Engineer: The target is Mediator complex subunit 15 KIX domain-containing protein from Claviceps: MVENTQQTAGSGQMAPQQPQRPPTEVPLHRIIYQTIINDSQTTPSTMAWQLDTNANERMGLTMDLISNIALAVHDIGHVRAAELGCNFEQEMFHKSPSKEAYHQAMANKILDFYKKKQENESRIQSAGGTPSANSTS

The starting antibody Fv, numbered sequentially along each chain, is: VH: EVQLQQSGAELVKPGASVKLSCKASGYSITDNGIHWVKQRPGRGLEWIGRISSYPLIVKYNEKFKSKATLTVDKPSSTAYMQLSSLTSEDSAVYYCARLWFTPADEEYYWGQGTTLTVSS VL: QAVVTQESALTTSPGETVTLTCRSSTGALGYEYLVNWVQEKPDHLFTGLIGGTGNPFPGVPARFSGSLIGNKAALTITGAQTEDEAIYFCALIYLTTIVFGGGTKLTVL

Co-folded model of the target and the binder:
Amino acid sequence: MVENTQQTAGSGQMAPQQPQRPPTEVPLHRIIYQTIINDSQTTPSTMAWQLDTNANERMGLTMDLISNIALAVHDIGHVRAAELGCNFEQEMFHKSPSKEAYHQAMANKILDFYKKKQENESRIQSAGGTPSANSTS
Amino acid sequence: EVQLQQSGAELVKPGASVKLSCKASGYSITDNGIHWVKQRPGRGLEWIGRISSYPLIVKYNEKFKSKATLTVDKPSSTAYMQLSSLTSEDSAVYYCARLWFTPADEEYYWGQGTTLTVSS
Amino acid sequence: QAVVTQESALTTSPGETVTLTCRSSTGALGYEYLVNWVQEKPDHLFTGLIGGTGNPFPGVPARFSGSLIGNKAALTITGAQTEDEAIYFCALIYLTTIVFGGGTKLTVL
């Protein structure tokens, strides 16, 4: 029967065979989590508070930072925002003398980007509402 | 064990405000924060926002930005949601939840829900 | 703001394979999205099924699987059971924000 086609290996069948889109693209969240896991494995903790801080805690802080970077910096893209966030978090995780100092550093950086987003939104609203290029102060 | 215990049902009049609570036990609310979700019959689920006590950052669904105010009391491990200027559209079941956005090993935790009825 | 669309209802029979889908109005689900699936049974009983697009939570029956198919996220139930009759929500997670789909009512006859 015509509908009972066998799969012939290696034949030159050039019919419009669309390759199934493989689920091979790793989600950004997983890439970030793996980056944290790899960092913990390759840079040993030297302080007790670091051993008490698990990967999920680091991931949560890192994601909040990345999210605020992505919202605050126009057209930065998710890859670059993730690089900036992970690099900063890693520096703070390994250099901070206490968990409190680590938390405060992350909180301050997140707040900095949150404020930058708010400033950008105010500037966009002003530019869109009243374009007075010759009356700038 | 992780538990999210929500406050009891509320019956309120239009125009009033209400404050719903969600007490977490079995994990630190400072670790990953708390999400709030609205459910109306036939309308599915709506994400209201997330509050993290570390850092203290609140993110809102734009739809709810002027309706909801999320706060947290870290010592009591309790999250709060205040809903203002209530209308019949605010009648719903409200959940607090630990909704996961990290890979593989997370569990979902849902509070039991708080029913809010806004009636003249 | 993205709108997440699911089939409103699907009907299947015990032993059949059924696939529920979840699509964003913004187009294909890129790597910046994480897709979770949640089951609601009567009286507001919510159970997480799939996290991280394709990772079943502990204790979830093996018949449930998550994947990306074309431009959609998919929840596949291989060999549906009568107890699988429920409402299924997808949640698209973009960084730290979430958009739920409208839910699919699955009937198992």

Analyst: Every structure and binding effect here is computed by a model, not measured.

Engineer: Light-chain L95 lies against target M63, I66 and S67, and its backbone hydrogen-bonds to H29. Is L95S a predicted improvement or a regression?

Analyst: A large regression. The model finds no reliable binding arrangement. Serine is probably too small and polar to cover that largely hydrophobic patch.

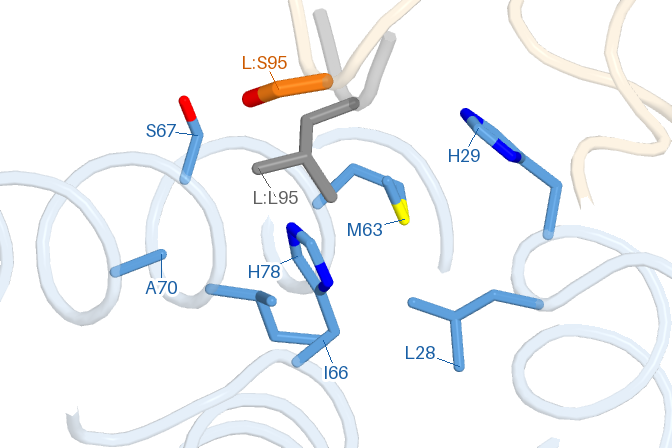
Light-chain L95S, overlaid on the parent's pose near target H29, M63, I66 and S67, with the old side chain gray, the new orange and the target blue. Dashes in these pictures mark polar contacts in a single prediction; only those that persist from model to model count as bonds in the text.

Engineer: Heavy-chain P55 rests on target A107 and I110, while light-chain N55 grazes R30. Does heavy-chain P55R + light-chain N55R leave predicted binding intact?

Analyst: Yes, essentially untouched, so the parent stays. The binder repositions and neither arginine finds a lasting partner. New contacts, including heavy-chain D105 with target N56, may compensate.

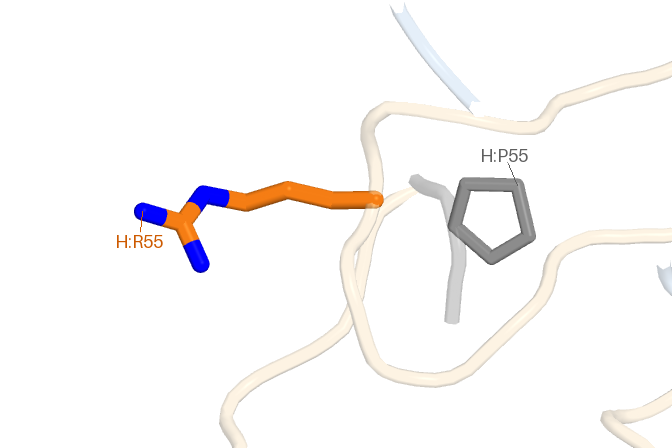
Heavy-chain P55R, with the parent overlaid on the new pose and no target residue near enough to draw.

Engineer: Heavy-chain T102 hydrogen-bonds to target N56 and touches M59. If T102Y were the only difference, would predicted binding remain the same?

Analyst: Yes, about the same, and it is not kept. In a shifted pose, tyrosine hydrogen-bonds to target R30 and lies against it and Y33, apparently an even trade.

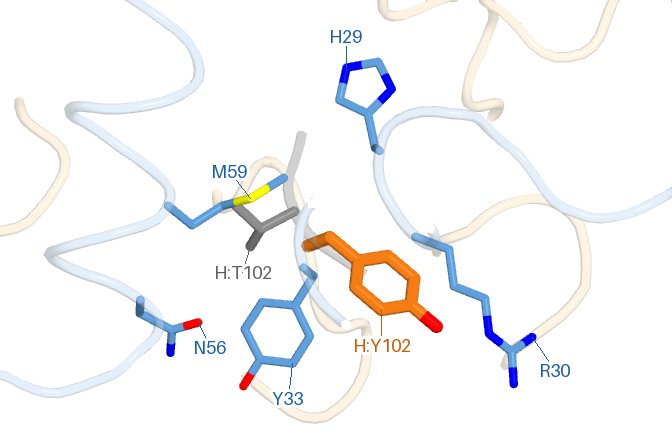
Heavy-chain T102Y among target R30, Y33, N56 and M59.

Engineer: Heavy-chain S52 skims target D64, and heavy-chain P103 rests on Y33. Would S52I + P103E be a step backward?

Analyst: No, a predicted step forward, and it becomes the parent. The binder shifts and E103 forms a salt bridge with target R30, while I52 still only skims D64. The charge pairing may help, but neither substitution is tested alone.

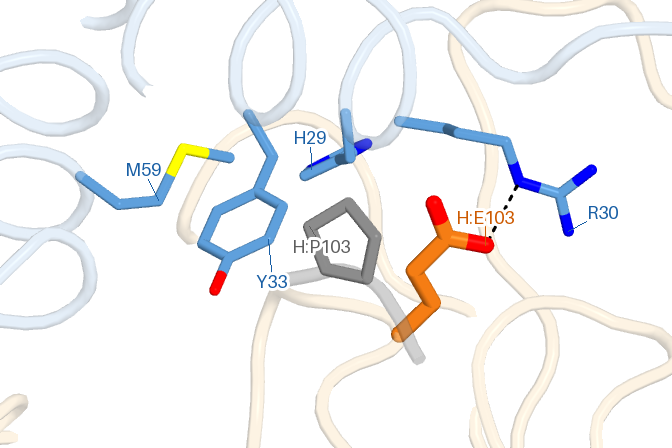
Heavy-chain P103E near target R30 and Y33.

Engineer: Heavy-chain D31 sits against target E57, and heavy-chain I57 brushes L61, D64 and I110. Does D31R + I57R bring stronger predicted binding?

Analyst: No, it matches the parent, which stays. R31 forms a salt bridge with target E57, and R57 with D64. The pose moves and contacts elsewhere disappear, perhaps cancelling any benefit.

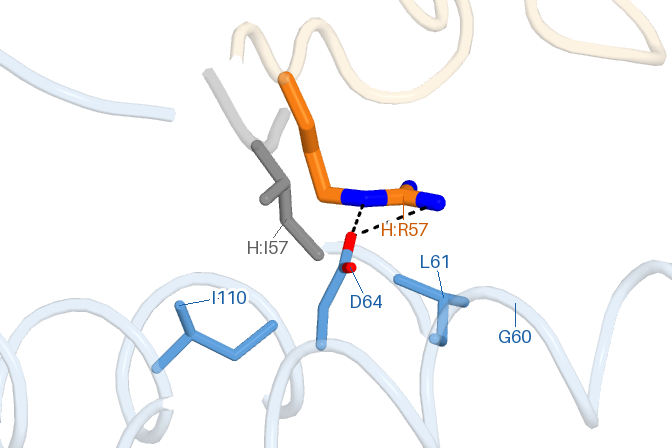
Heavy-chain I57R near target L61, D64 and I110.

Engineer: Heavy-chain P55 now touches target L61, H103 and A107, and heavy-chain F101 grazes H29 and M59. Light-chain L95 meets H29, M63, S67 and H78. Is heavy-chain P55N + F101L with light-chain L95H an improvement or a regression?

Analyst: A large predicted regression, with no dependable pose. A polar residue at light-chain 95 is a suspect, as with serine, but any of the three could contribute.

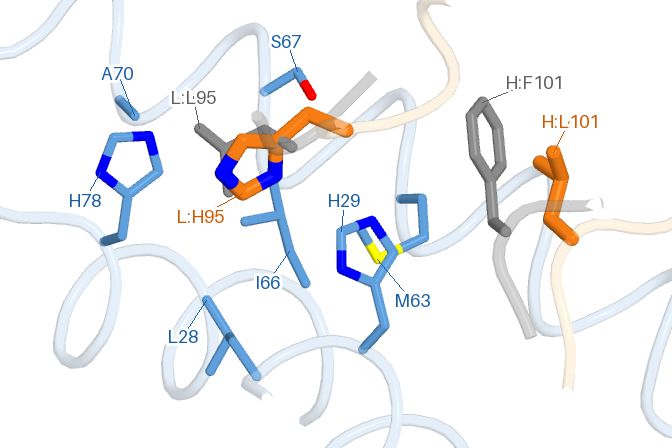
Light-chain L95H and heavy-chain F101L near target H29, M63, I66 and S67.

Engineer: Heavy-chain W100 leans on target N56. Does W100E leave predicted binding intact?

Analyst: Yes, and it improves it greatly, becoming the parent. Glutamate itself hardly reaches N56, but the binder resettles. Heavy-chain F101 settles on target H29, heavy-chain I52 meets G60, and heavy-chain D31 hydrogen-bonds to N54. Removing the bulky ring may permit a better fit, even though heavy-chain E103 loses its salt bridge.

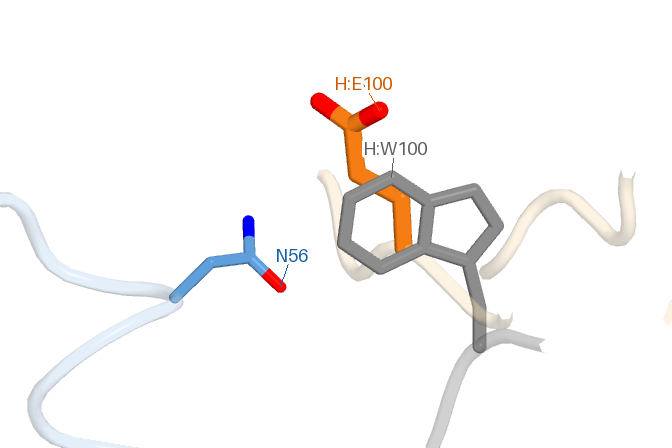
Heavy-chain W100E beside target N56.

Engineer: Heavy-chain Y54 touches target H103, heavy-chain E106 forms a salt bridge with R30, and light-chain T53 has no lasting contact. With heavy-chain Y54E + E106D and light-chain T53S, would predicted binding remain the same?

Analyst: No, it would increase, and all three carry forward. E54 makes a backbone hydrogen bond with target H103, the shorter D106 scarcely reaches R30, and S53 stays unengaged. These contacts don't clearly explain the gain.

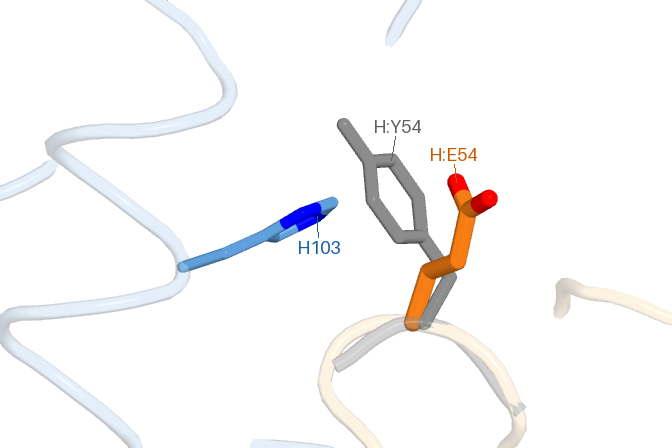
Heavy-chain Y54E beside target H103.

Engineer: Heavy-chain F101 now nestles against target H29, Y33, M59 and M63, with a backbone hydrogen bond to N56. Light-chain L95 has its original contacts. Would heavy-chain F101N + light-chain L95Y be a step backward?

Analyst: Yes, predicted binding worsens sharply. In a shifted pose, Y95 adds contacts with target L28 and H78, but N101 only brushes H29 and M59. Losing the phenyl ring's packing plausibly costs most, though tyrosine may share the blame.

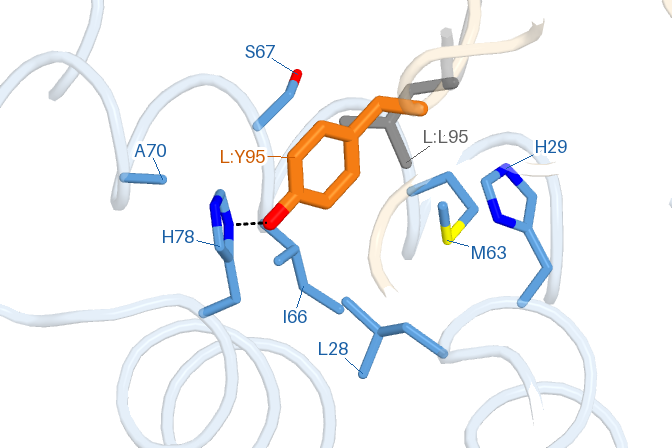
Light-chain L95Y among target L28, H29, M63, I66 and H78.

Engineer: Heavy-chain D105 makes a backbone hydrogen bond with target R30. Light-chain Y94 touches and hydrogen-bonds to H78, and light-chain L95 covers M63, I66 and S67. Does heavy-chain D105Y with light-chain Y94F + L95F bring stronger predicted binding?

Analyst: No, it matches the parent and is not kept. The pose shifts, and Y105 retains the backbone bond. F94 keeps its packing but loses the hydrogen bond, while F95 also reaches target L28 and I32. The patch seems able to accept a larger hydrophobic ring.

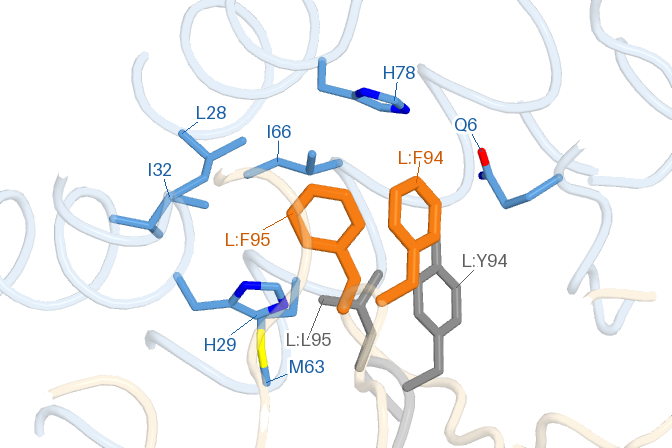
Light-chain L95F + Y94F near target L28, I32, M63 and H78.

Engineer: Heavy-chain L99 just grazes target N56. Is L99I a predicted improvement or a regression?

Analyst: Neither; it performs on par, and leucine stays. Isoleucine grazes N56 too, so this conservative swap probably changes little at the interface.

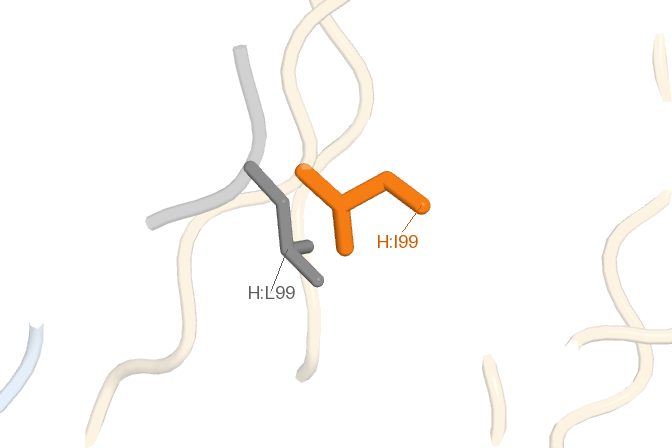
Heavy-chain L99I, with no target residue near enough to draw.

Engineer: Light-chain Y31 lies on target L28 and V79 and pairs backbones with L28. Heavy-chain D105 still meets R30, and light-chain L95 the M63 patch. Does heavy-chain D105Q with light-chain Y31V + L95H leave predicted binding intact?

Analyst: No, it impairs it severely, leaving no credible pose. Histidine at 95 is again suspect, but valine also offers much less packing surface than tyrosine.

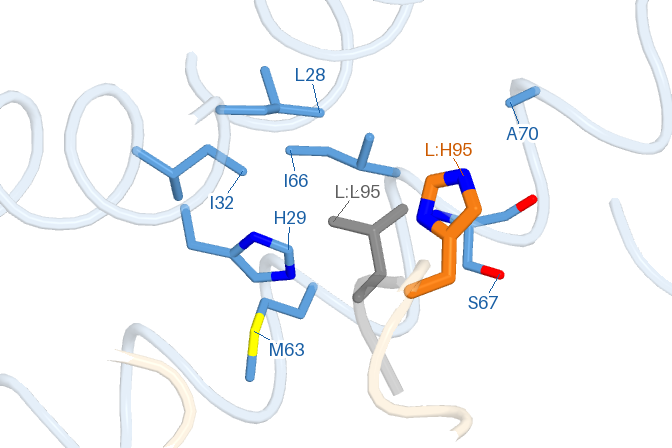
Light-chain L95H overlaid on the parent's pose near target H29, M63, I66 and S67.

Engineer: Heavy-chain I52 touches target G60, heavy-chain L99 grazes N56, and light-chain L95 covers M63, I66 and S67. With heavy-chain I52V + L99Y and light-chain L95I, would predicted binding remain the same?

Analyst: No, it would fall steeply. V52 loses target G60, as does heavy-chain R50, and Y99 still only grazes N56. I95 trades target I66 for H78. Shape may matter as well as hydrophobicity, though the three effects cannot be separated.

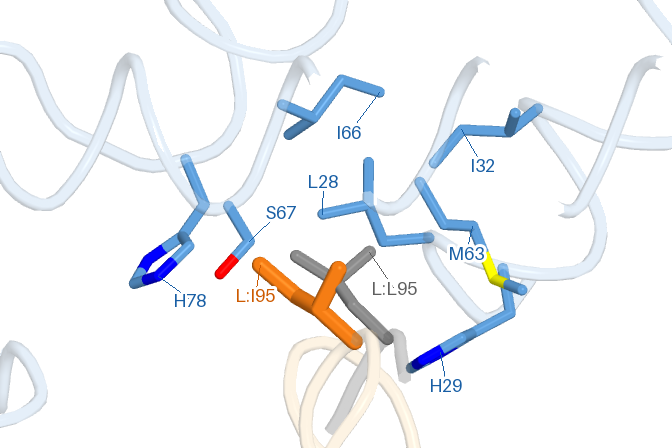
Light-chain L95I among target M63, I66, S67 and H78.

Engineer: Heavy-chain P55 rests on target L61, H103 and A107, heavy-chain D106 skims R30, and light-chain Y94 holds H78. Would heavy-chain P55K + D106N with light-chain Y94N be a step backward?

Analyst: Yes, predicted binding is far worse, and no trustworthy arrangement emerges. Losing the ring against target H78 may matter, since phenylalanine was tolerated there, but the other substitutions could too.

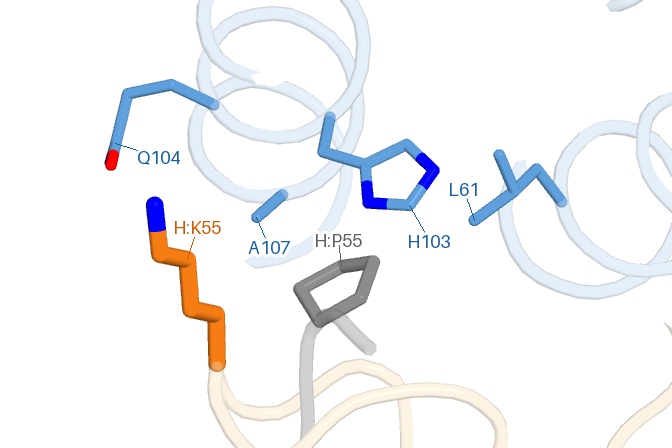
Heavy-chain P55K near target L61, H103 and A107.

Engineer: Heavy-chain F101 meets target H29, Y33, M59 and M63, light-chain Y94 meets H78, and light-chain T96 touches M63 and D64. Does heavy-chain F101S with light-chain Y94L + T96R bring stronger predicted binding?

Analyst: No, it weakens greatly, and the model cannot place the binder with confidence. Two aromatic contacts go and a bulky charge arrives, any of which might disrupt the fit.

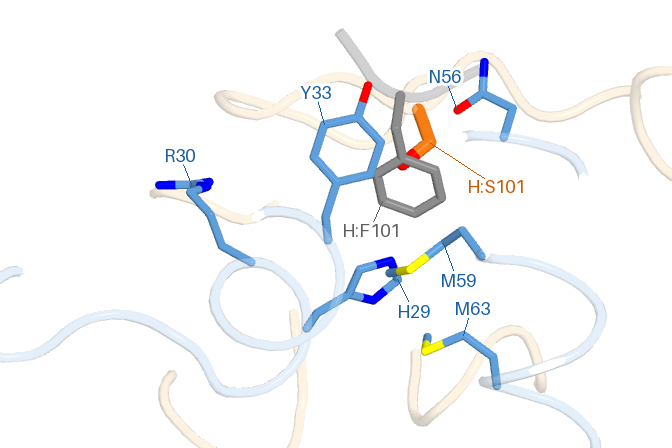
Heavy-chain F101S near target H29, Y33, M59 and M63.

Engineer: Light-chain I93 brushes target H29, and light-chain L95 hydrogen-bonds to it through the backbone while covering the M63 patch. Is I93M + L95Q an improvement or a regression?

Analyst: A large predicted regression. The binder moves, M93 has no lasting contact, and Q95 only skims target L71. Light-chain Y31 and Y94 lose their hold on target L28 and H78. This fits a dislike of polar residues at 95, though I93M may contribute.

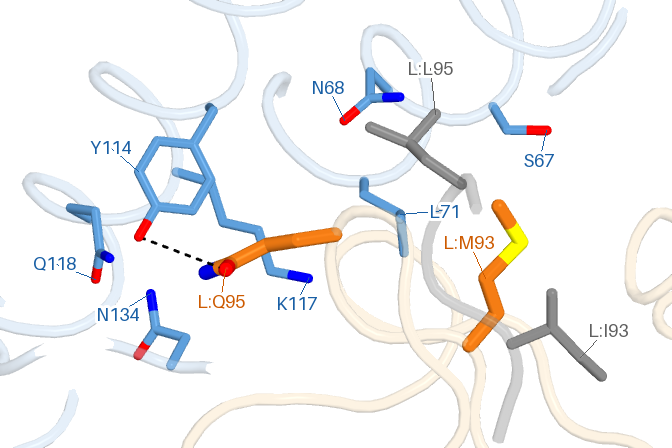
Light-chain L95Q + I93M, with the parent overlaid on the new pose, near target S67, N68 and L71.

Engineer: Which design is best overall?

Analyst: The one carrying heavy-chain S52I + Y54E + W100E + P103E + E106D and light-chain T53S. It is predicted to bind far better than the start, with a confidently modelled interface: VH: EVQLQQSGAELVKPGASVKLSCKASGYSITDNGIHWVKQRPGRGLEWIGRIISEPLIVKYNEKFKSKATLTVDKPSSTAYMQLSSLTSEDSAVYYCARLEFTEADDEYYWGQGTTLTVSS VL: QAVVTQESALTTSPGETVTLTCRSSTGALGYEYLVNWVQEKPDHLFTGLIGGSGNPFPGVPARFSGSLIGNKAALTITGAQTEDEAIYFCALIYLTTIVFGGGTKLTVL

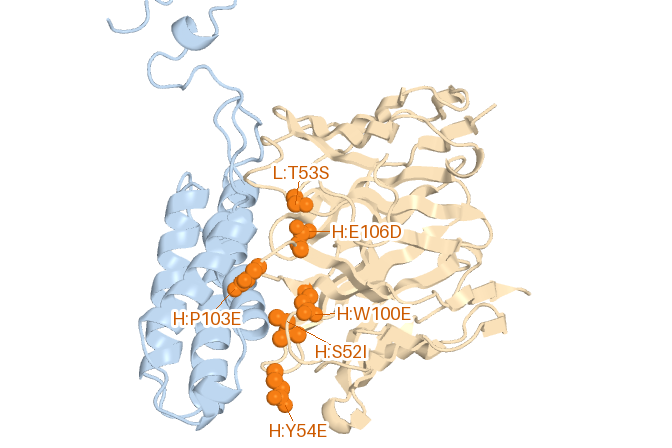
The final complex, with the target pale blue, the binder pale orange and side chains that differ from the start as orange spheres.

Engineer: What does this target want from a binder?

Analyst: The predictions favor hydrophobic cover around target H29, M59, M63 and I66. That means leucine, or possibly phenylalanine, at light-chain 95 and, on evidence from combined substitutions, phenylalanine at heavy-chain 101. They also appear to favor aromatic rings at light-chain 31 and 94, against target L28 and H78.

Around that core, heavy-chain R50 pairs with target D64, heavy-chain I52 meets G60, and heavy-chain 102, 103 and 105 make backbone hydrogen bonds with R30. The clearest single gain comes from glutamate replacing tryptophan at heavy-chain 100.

The predictions argue against polar residues at light-chain 95, against giving up those aromatic rings, and against assuming that extra salt bridges will strengthen binding.